Reshaping a minibinder against the Corynebacterium arginine repressor

Our target is the arginine repressor of Corynebacterium: MIPQSRLARHQKIRDILAAEEIHNQVQLAEALGEFGIEVTQTTLSRDLDEIGARKIKPAGGGKARYVADPETEPDPGGGAELERLRKRIRELAVGLDYSWCFAMLRTAPGGAQYLASFVDRADLPEVVGCTAGDDTIFLLAREPATGKDVYEILRGLRGED

Our starting design is a 63-residue minibinder: SPITIADLRALQREQAQSNILQAALMKLAGYSDDEIKDFLRERRRQDREQNRRYRREILRQAQ

Predicted structure:
């Protein structure tokens, strides 16, 4: 069982990472301090590991920021996962493609696993499932949809027609 | 020997290549979309755990 103070601290970290662009642990510690939460760097590093934090680079360039692993967060409910996917695709996707029954998303190095988590959670009816490497996500189309059909859905989410 | 971030990235590339190849083979062999979905879901779970172990080892080596 996770102690109540650790659980509360983890949720605050997730809230900060969602609300601010945090680029290093010093910034995160300072943000936590503003809420009266003081932790050692060792504790903070463990907290980041436990929430699956990693750094991602935006598609348009700029400094990588910390994000928490979506798999460590409660299901938000209410059908919000499609809009979360839309936002992450716009933030992270540097390329789209398709071939046969597969569509493809490409990210900056290190971004694919994070983006793929949002694909999974969106549970798109045209997608059987996906797999991700370091910078590439493959999405298997569910018949009768084709790879091109899934590609067009992803283009629409990114704001392209 | 030490595990690096480059090793983790190579592992992730290999995981994706294996999973996509297997999903394609299952589709050609006549497996249902639901069977392939279950395969991919389980592989993704196993891969995430393996990736976490690699990241923990990288952090341990940096202390």
């Amino acid at each position: 069982m996770i102690p109540q103070s650790r659980l509360a601290r983890h949720q605050k970290i997730r809230d900060i990472l969602a609300a601010e662009e945090i680029h290093n642990q010093v910034q995160l510690a300072e943000a936590l301090g503003e809420f009266g939460i003081e932790v050692t760097q060792t504790t903070l590093s463990r907290d980041l590991d436990e929430i699956g934090a990693r750094k991602i680079k935006p598609a348009g360039g700029g400094k990588a920021r910390y994000v928490a692993d979506p798999e460590t967060e409660p299901d938000p409910g209410g059908g919000a996962e499609l809009e979360r996917l839309r936002k992450r695709i716009r933030e992270l996707a540097v390329g789209l493609d398709y071939s046969w029954c597969f569509a493809m998303l490409r990210t900056a190095p290190g971004g694919a696993q994070y983006l793929a988590s949002f694909v999974d959670r969106a549970d798109l009816p045209e997608v059987v499932g996906c797999t991700a490497g370091d910078d590439t996500i493959f999405l298997l189309a569910r018949e009768p949809a084709t790879g091109k059909d899934v590609y067009e859905i992803l283009r629409g989410l990114r704001g392209e027609d | 020997s030490p595990i690096t971030i480059a090793d983790l990235r190579a592992l992730q590339r290999e995981q994706a290549q294996s999973n996509i190849l297997q999903a394609a083979l299952m589709k050609l062999a006549g497996y249902s979309d639901d069977e392939i979905k279950d395969f991919l879901r389980e592989r993704r779970r196993q891969d995430r755990e393996q990736n976490r172990r690699y990241r923990r080892e990288i952090l341990r080596q940096a202390q």

Every structure and binding verdict here comes from computation, with nothing measured. The binder lays two helices across the target's strands and neighbouring loops. On the first, I20 rests against the target's F102, T131 and F138, while N19 hydrogen-bonds to T131. On the second, I36 meets the target's V128 and L140, and K37 and R44 form salt bridges to its D123 and D120. Each step makes replacements in the incumbent, the best design so far.

Step 1 is D33Y+R55F, both in the second helix. D33 touches the target's V128 and R142 and hydrogen-bonds to the E143 backbone, while R55 lies near the like charge of the target's R54. Does the variant retain, exceed or fall short of the incumbent's binding?

Result: It is predicted to fall far short. No reliable bound arrangement emerges, so we have no contacts to explain the loss or divide the blame.

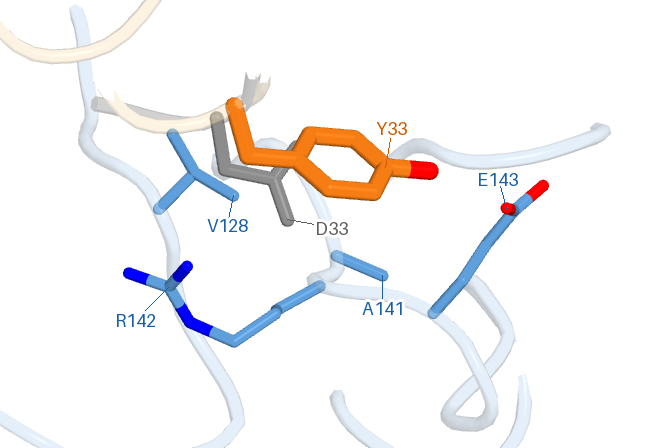
D33Y beside the target's V128, R142 and E143, with the old side chain gray, the new one orange and target residues blue. Each close-up shows one of several predicted models, with close polar atoms joined by dashes; the description keeps to bonds found in a majority of the models.

Step 2 is D33Q alone, replacing the same aspartate beside the target's V128, R142 and E143. Is it likely to harm binding?

Result: No, it is predicted to be beneficial, and Q33 enters the incumbent. Glutamine keeps the backbone hydrogen bond and also nestles against E143. A longer, neutral side chain probably suits this acidic neighbour better than another negative charge.

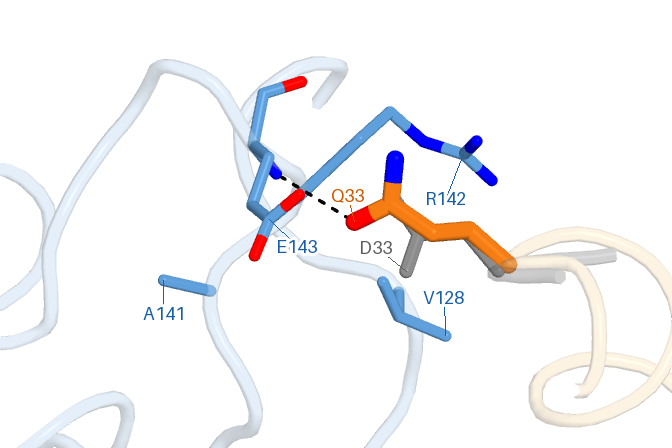
D33Q with the target's V128, R142 and E143.

Step 3 is R13Y+Q33D. R13, in the first helix, forms a salt bridge with the target's D134, and Q33 has the contacts just described. Does the pair help or hurt?

Result: It hurts predicted binding badly. Y13 finds no lasting partner, and D33 loses the snug fit against E143, though the binder's R9 picks up a bridge to D134. Since this is simply the starting design plus R13Y, the size of the drop suggests that losing the arginine adds to the cost of undoing step 2.

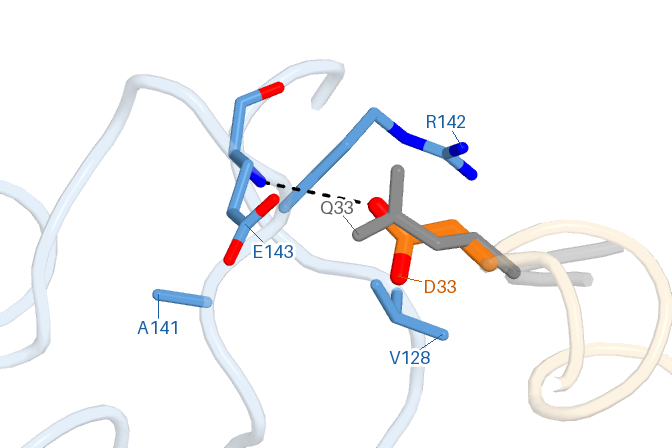
Q33D with the target's V128, R142 and E143.

Step 4 is I36L+R52A, both in the second helix. In the incumbent, I36 leans on the target's V128, and R52 has no consistent contact. What happens to binding?

Result: It likely goes up, and both replacements are carried forward. L36 meets the target's L140 instead. The binder's L40 also reaches L140 and its L28 reaches W100, while its D34 loses a salt bridge to R142. Better hydrophobic packing is a plausible cause, but neither replacement is tested alone.

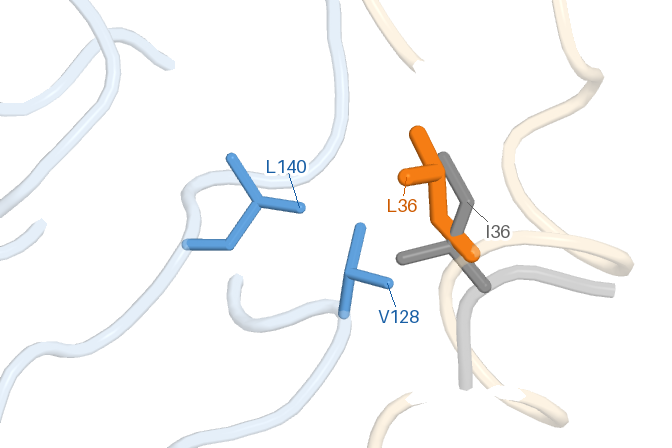
I36L with the target's V128 and L140.

Step 5 is Q12K+R55F. Q12, in the first helix, lies against the target's loop residues G133 and D134, and R55 is still near its R54. Does the variant retain, exceed or fall short of the incumbent's binding?

Result: It falls short in the prediction. K12 keeps the loop contacts and adds the target's Q113, the binder's R9 bridges to D134, and F55 touches nothing steadily. An unpartnered aromatic ring may be a liability, but these contacts do not really explain the decline.

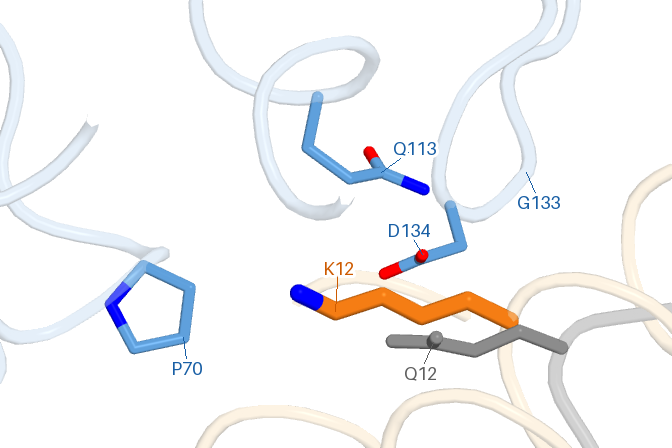
Q12K with the target's Q113, G133 and D134.

Step 6 is Q17A+I20V, in the first helix. Q17 has no regular partner, while I20 sits against the target's F102 and F138. Is this likely to harm binding?

Result: No, it is likely neutral, and the incumbent stays. A17 remains out of contact, and V20 still reaches both rings, so a smaller branched side chain seems sufficient.

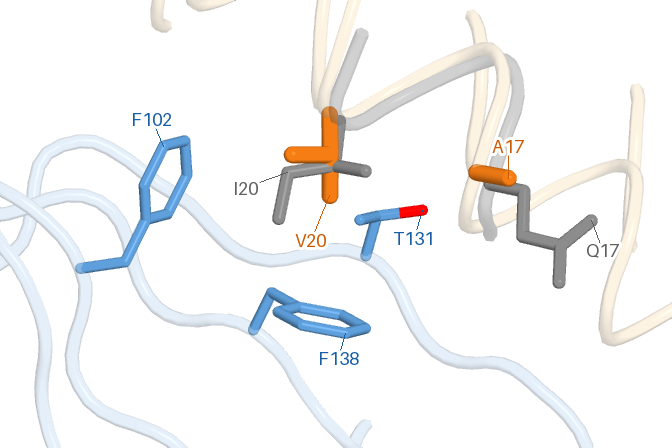
Q17A and I20V with the target's F102, T131 and F138.

Step 7 is A16L+K37R. A16, in the first helix, touches the target's A132. K37 bridges to the target's D123 and rests on V128, close to the positive R142. Does the pair help or hurt?

Result: Neither, by prediction, so it is not kept. L16 spreads across the target's T131, A132, G133, T136 and F138, while R37 stays by V128 and R142 but loses the bridge. A gain and a loss may cancel, or both may be small.

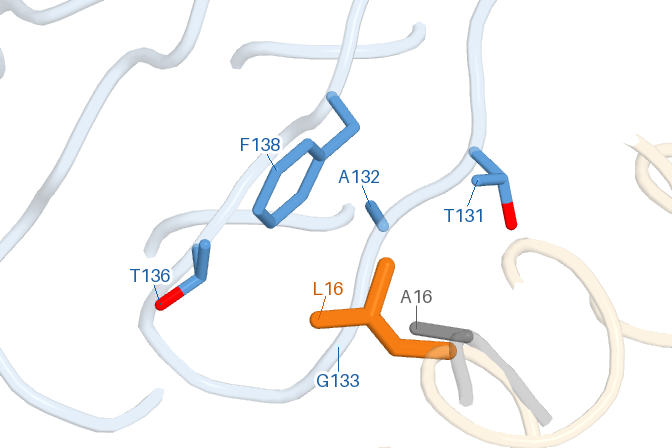
A16L with the target's T131, A132, G133, T136 and F138.

Step 8 is Q12K+A16L, a helical turn apart. Q12 touches the target's G133 and D134, and A16 its A132. What happens to binding?

Result: It is predicted to rise, and this becomes the incumbent. L16 again covers the patch from T131 to F138. K12 adds contact with Q113 and now forms salt bridges to the target's E34 and D134, while the binder's R55 meets E30 and bridges to E34. Broader packing and complementary charges probably both contribute. Neither replacement brought a gain with its earlier partner, so the credit belongs to the pair.

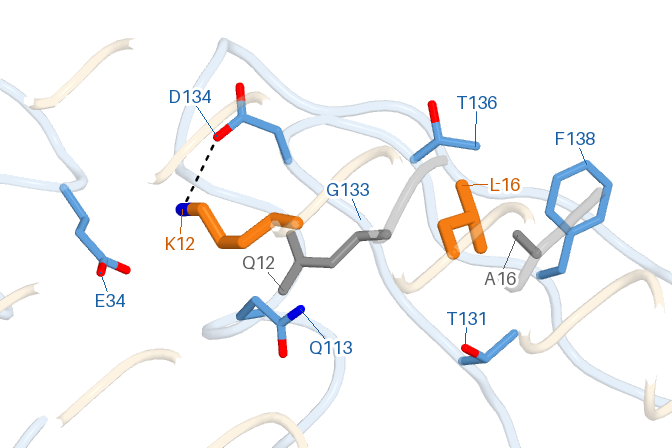
Q12K and A16L with the target's E34, Q113, G133, D134 and F138.

Step 9 is A24T, where the first helix touches the target's W100. Does the variant retain, exceed or fall short of the incumbent's binding?

Result: It is expected to retain it, and A24 stays. Threonine touches the same tryptophan and finds no new partner, suggesting room for a little more bulk but no reward.

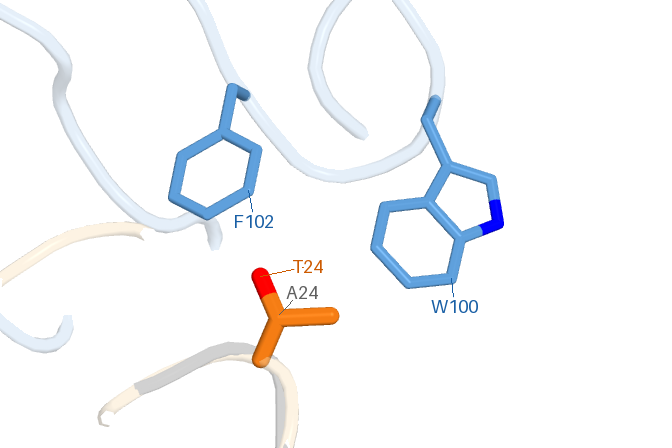
A24T by the target's W100 and F102, with the old binder overlaid on the new pose.

Step 10 is I20V+K37R. I20 contacts the target's F102, T131 and F138, and K37 pairs with its D123 beside V128. Is this likely to harm binding?

Result: No, it is predicted to be neutral, and the incumbent stands. V20 lets go of T131, and R37 of D123. The binder's K12 and R55 also lose their bridges to E34, and R55 leaves E30. Apparently none of these contacts is indispensable.

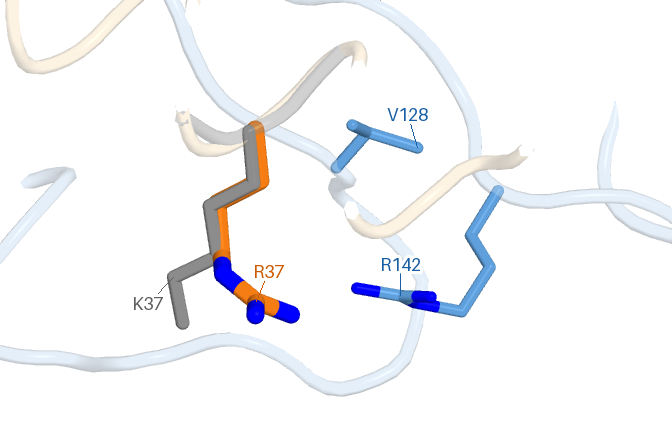
K37R by the target's V128 and R142, with the old binder overlaid on the new pose.

Step 11 is L36M, replacing the leucine that rests against the target's L140. Does it help or hurt?

Result: It hurts predicted binding and is dropped. M36 touches the same residue, so the contacts offer no explanation. Flexible methionine may fit less firmly than branched leucine, but that is a guess.

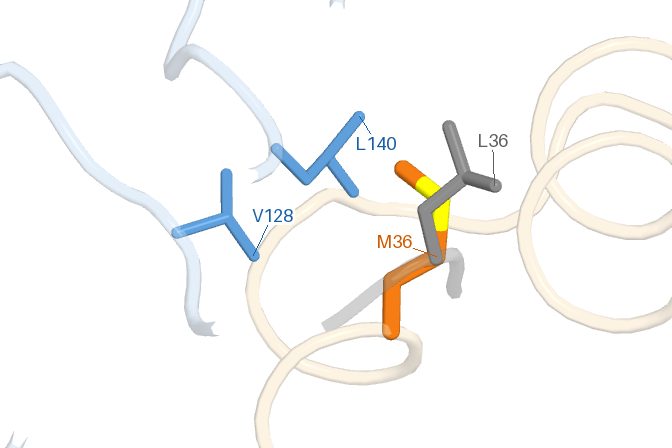
L36M with the target's V128 and L140.

Step 12 is Q22A+A24T, in the first helix. Q22 has no stable contact, and A24 adjoins the target's W100. What happens to binding?

Result: It likely stays put, as does the incumbent. T24 behaves as before and A22 remains unengaged, so the glutamine seems to contribute little.

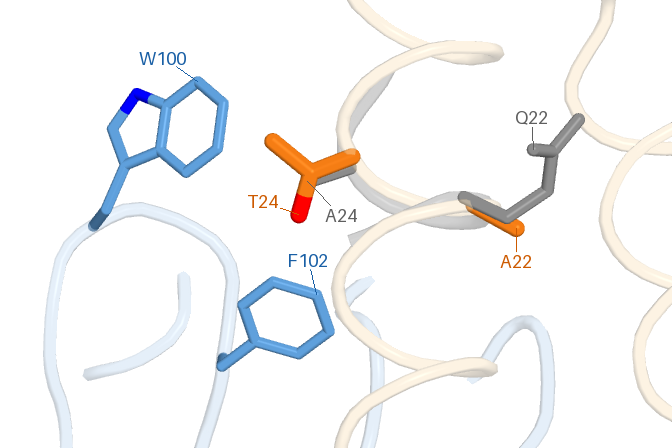
Q22A and A24T with the target's W100 and F102.

Step 13 is Q33L. Q33 fits against the target's V128, R142 and E143 and hydrogen-bonds to the E143 backbone. Does the variant retain, exceed or fall short of the incumbent's binding?

Result: It is computed to fall short, so Q33 remains. L33 only grazes V128 and R142, and the hydrogen bond is gone. Taken with the aspartate results, this suggests a site that prefers a polar but uncharged side chain.

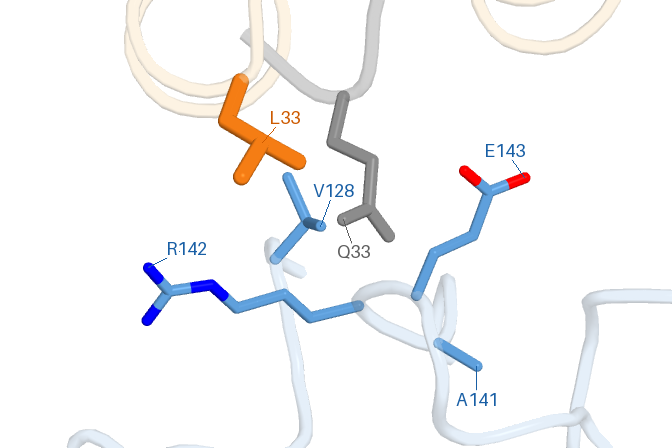
Q33L with the target's V128, R142 and E143.

Step 14 is I20V+R55F. I20 meets the target's F102, T131 and F138, and R55 lies along its E30 and bridges to E34. Is this likely to harm binding?

Result: No, it is likely neutral, and is not adopted. The binder shifts, V20 keeps both rings, and F55 settles against the target's K12. The binder's own K12 loses its bridges to E34 and D134. The new contact may compensate. F55 is thus tolerable in this setting, which hints, without proof, that Y33 was the larger problem in step 1.

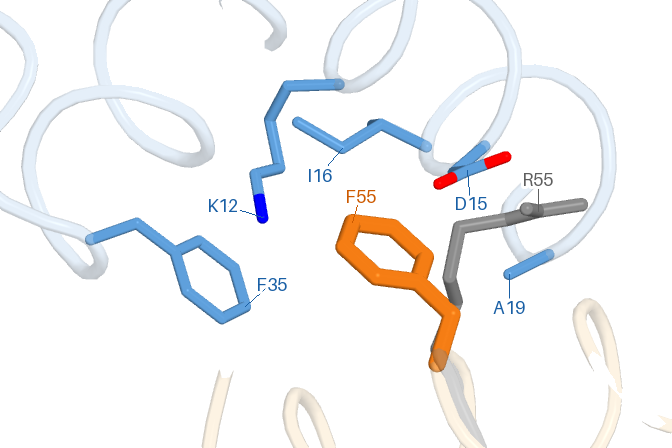
R55F near the target's K12, I16 and F35, with the old binder overlaid on the new pose.

Step 15 is L36M+K37R. L36 touches the target's L140, and K37 its V128 and D123. Does the pair help or hurt?

Result: Neither, in the prediction, and the incumbent holds. M36 keeps L140, and R37 again gives up D123. The contacts do not show why methionine is costly alone yet tolerated beside arginine, so any preference for leucine depends on context.

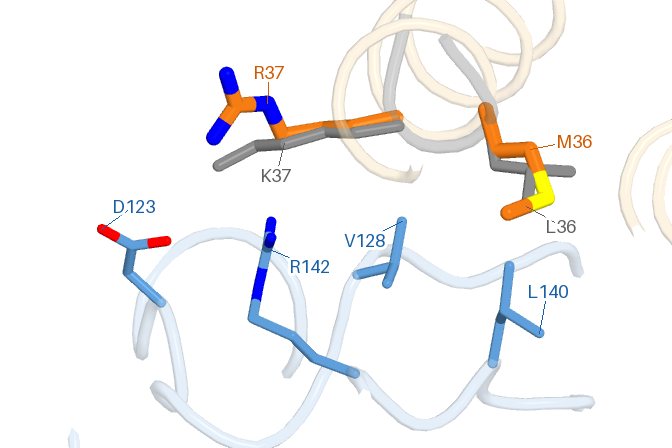
L36M and K37R with the target's D123, V128, L140 and R142.

Step 16 is L8E, early in the first helix, where the leucine just brushes the target's E34. What happens to binding?

Result: It likely goes down. E8 holds no steady contact, the binder's K12 and R55 lose their bridges to E34, and R55 leaves E30. The binder's R44 gains a hydrogen bond to S117, and its R48 reaches E71. Repulsion between the new glutamate and E34 is a plausible cause, since losing those bridges was tolerated in step 10.

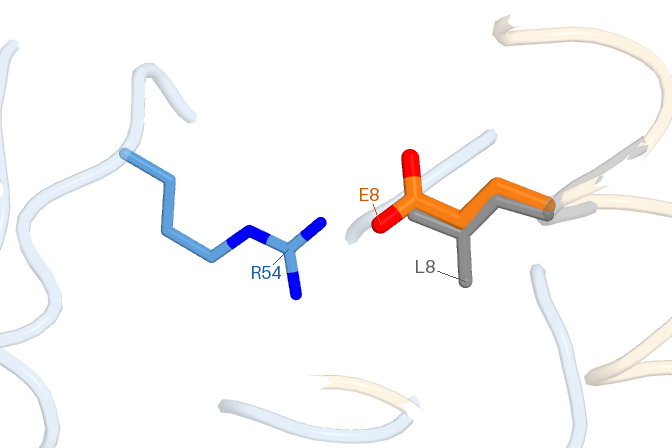
L8E and the target's R54, with the old binder overlaid on the new pose.

The best design overall comes from step 8 and carries Q12K+A16L+D33Q+I36L+R52A: SPITIADLRALKREQLQSNILQAALMKLAGYSQDELKDFLRERRRQDREQNARYRREILRQAQ

Its predicted binding is far better than the starting design's, and its interface is modelled with confidence.

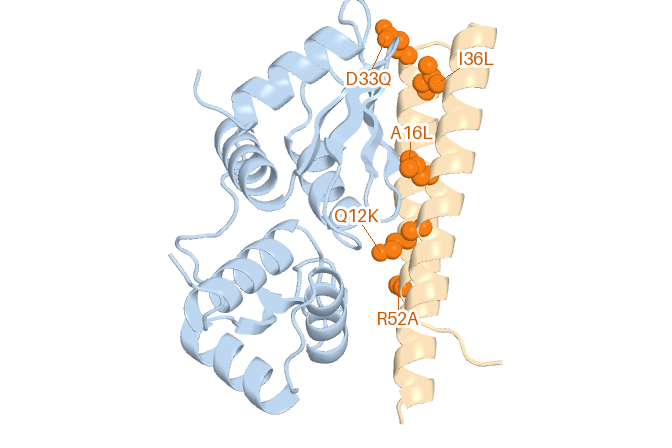
The final complex, with the target pale blue, the binder pale orange and side chains changed from the start as orange spheres.

So what does this target want? The predictions favor a hydrophobic centre: leucine at binder position 16 over the target's T131 to F138 patch, isoleucine or valine at 20 against F102 and F138, and leucines at 36 and 40 on L140. Alanine or threonine at 24 sits with L28 against the target's W100. Position 33 does best with neutral glutamine, hydrogen-bonded to the target's E143 backbone.

Around that centre, the favored design answers the target's acids with positive side chains: R9 and K12, the latter paired with L16, by the target's D134, K27 by its E143, and R44 by its D120. The bridges from binder positions 37 and 55 appear dispensable, and positions 17 and 22 accept alanine. The predictions argue against aspartate or leucine at 33, glutamate at 8, and methionine alone at 36. They also counsel caution with tyrosine at 13 or 33, though each was tried only alongside another replacement.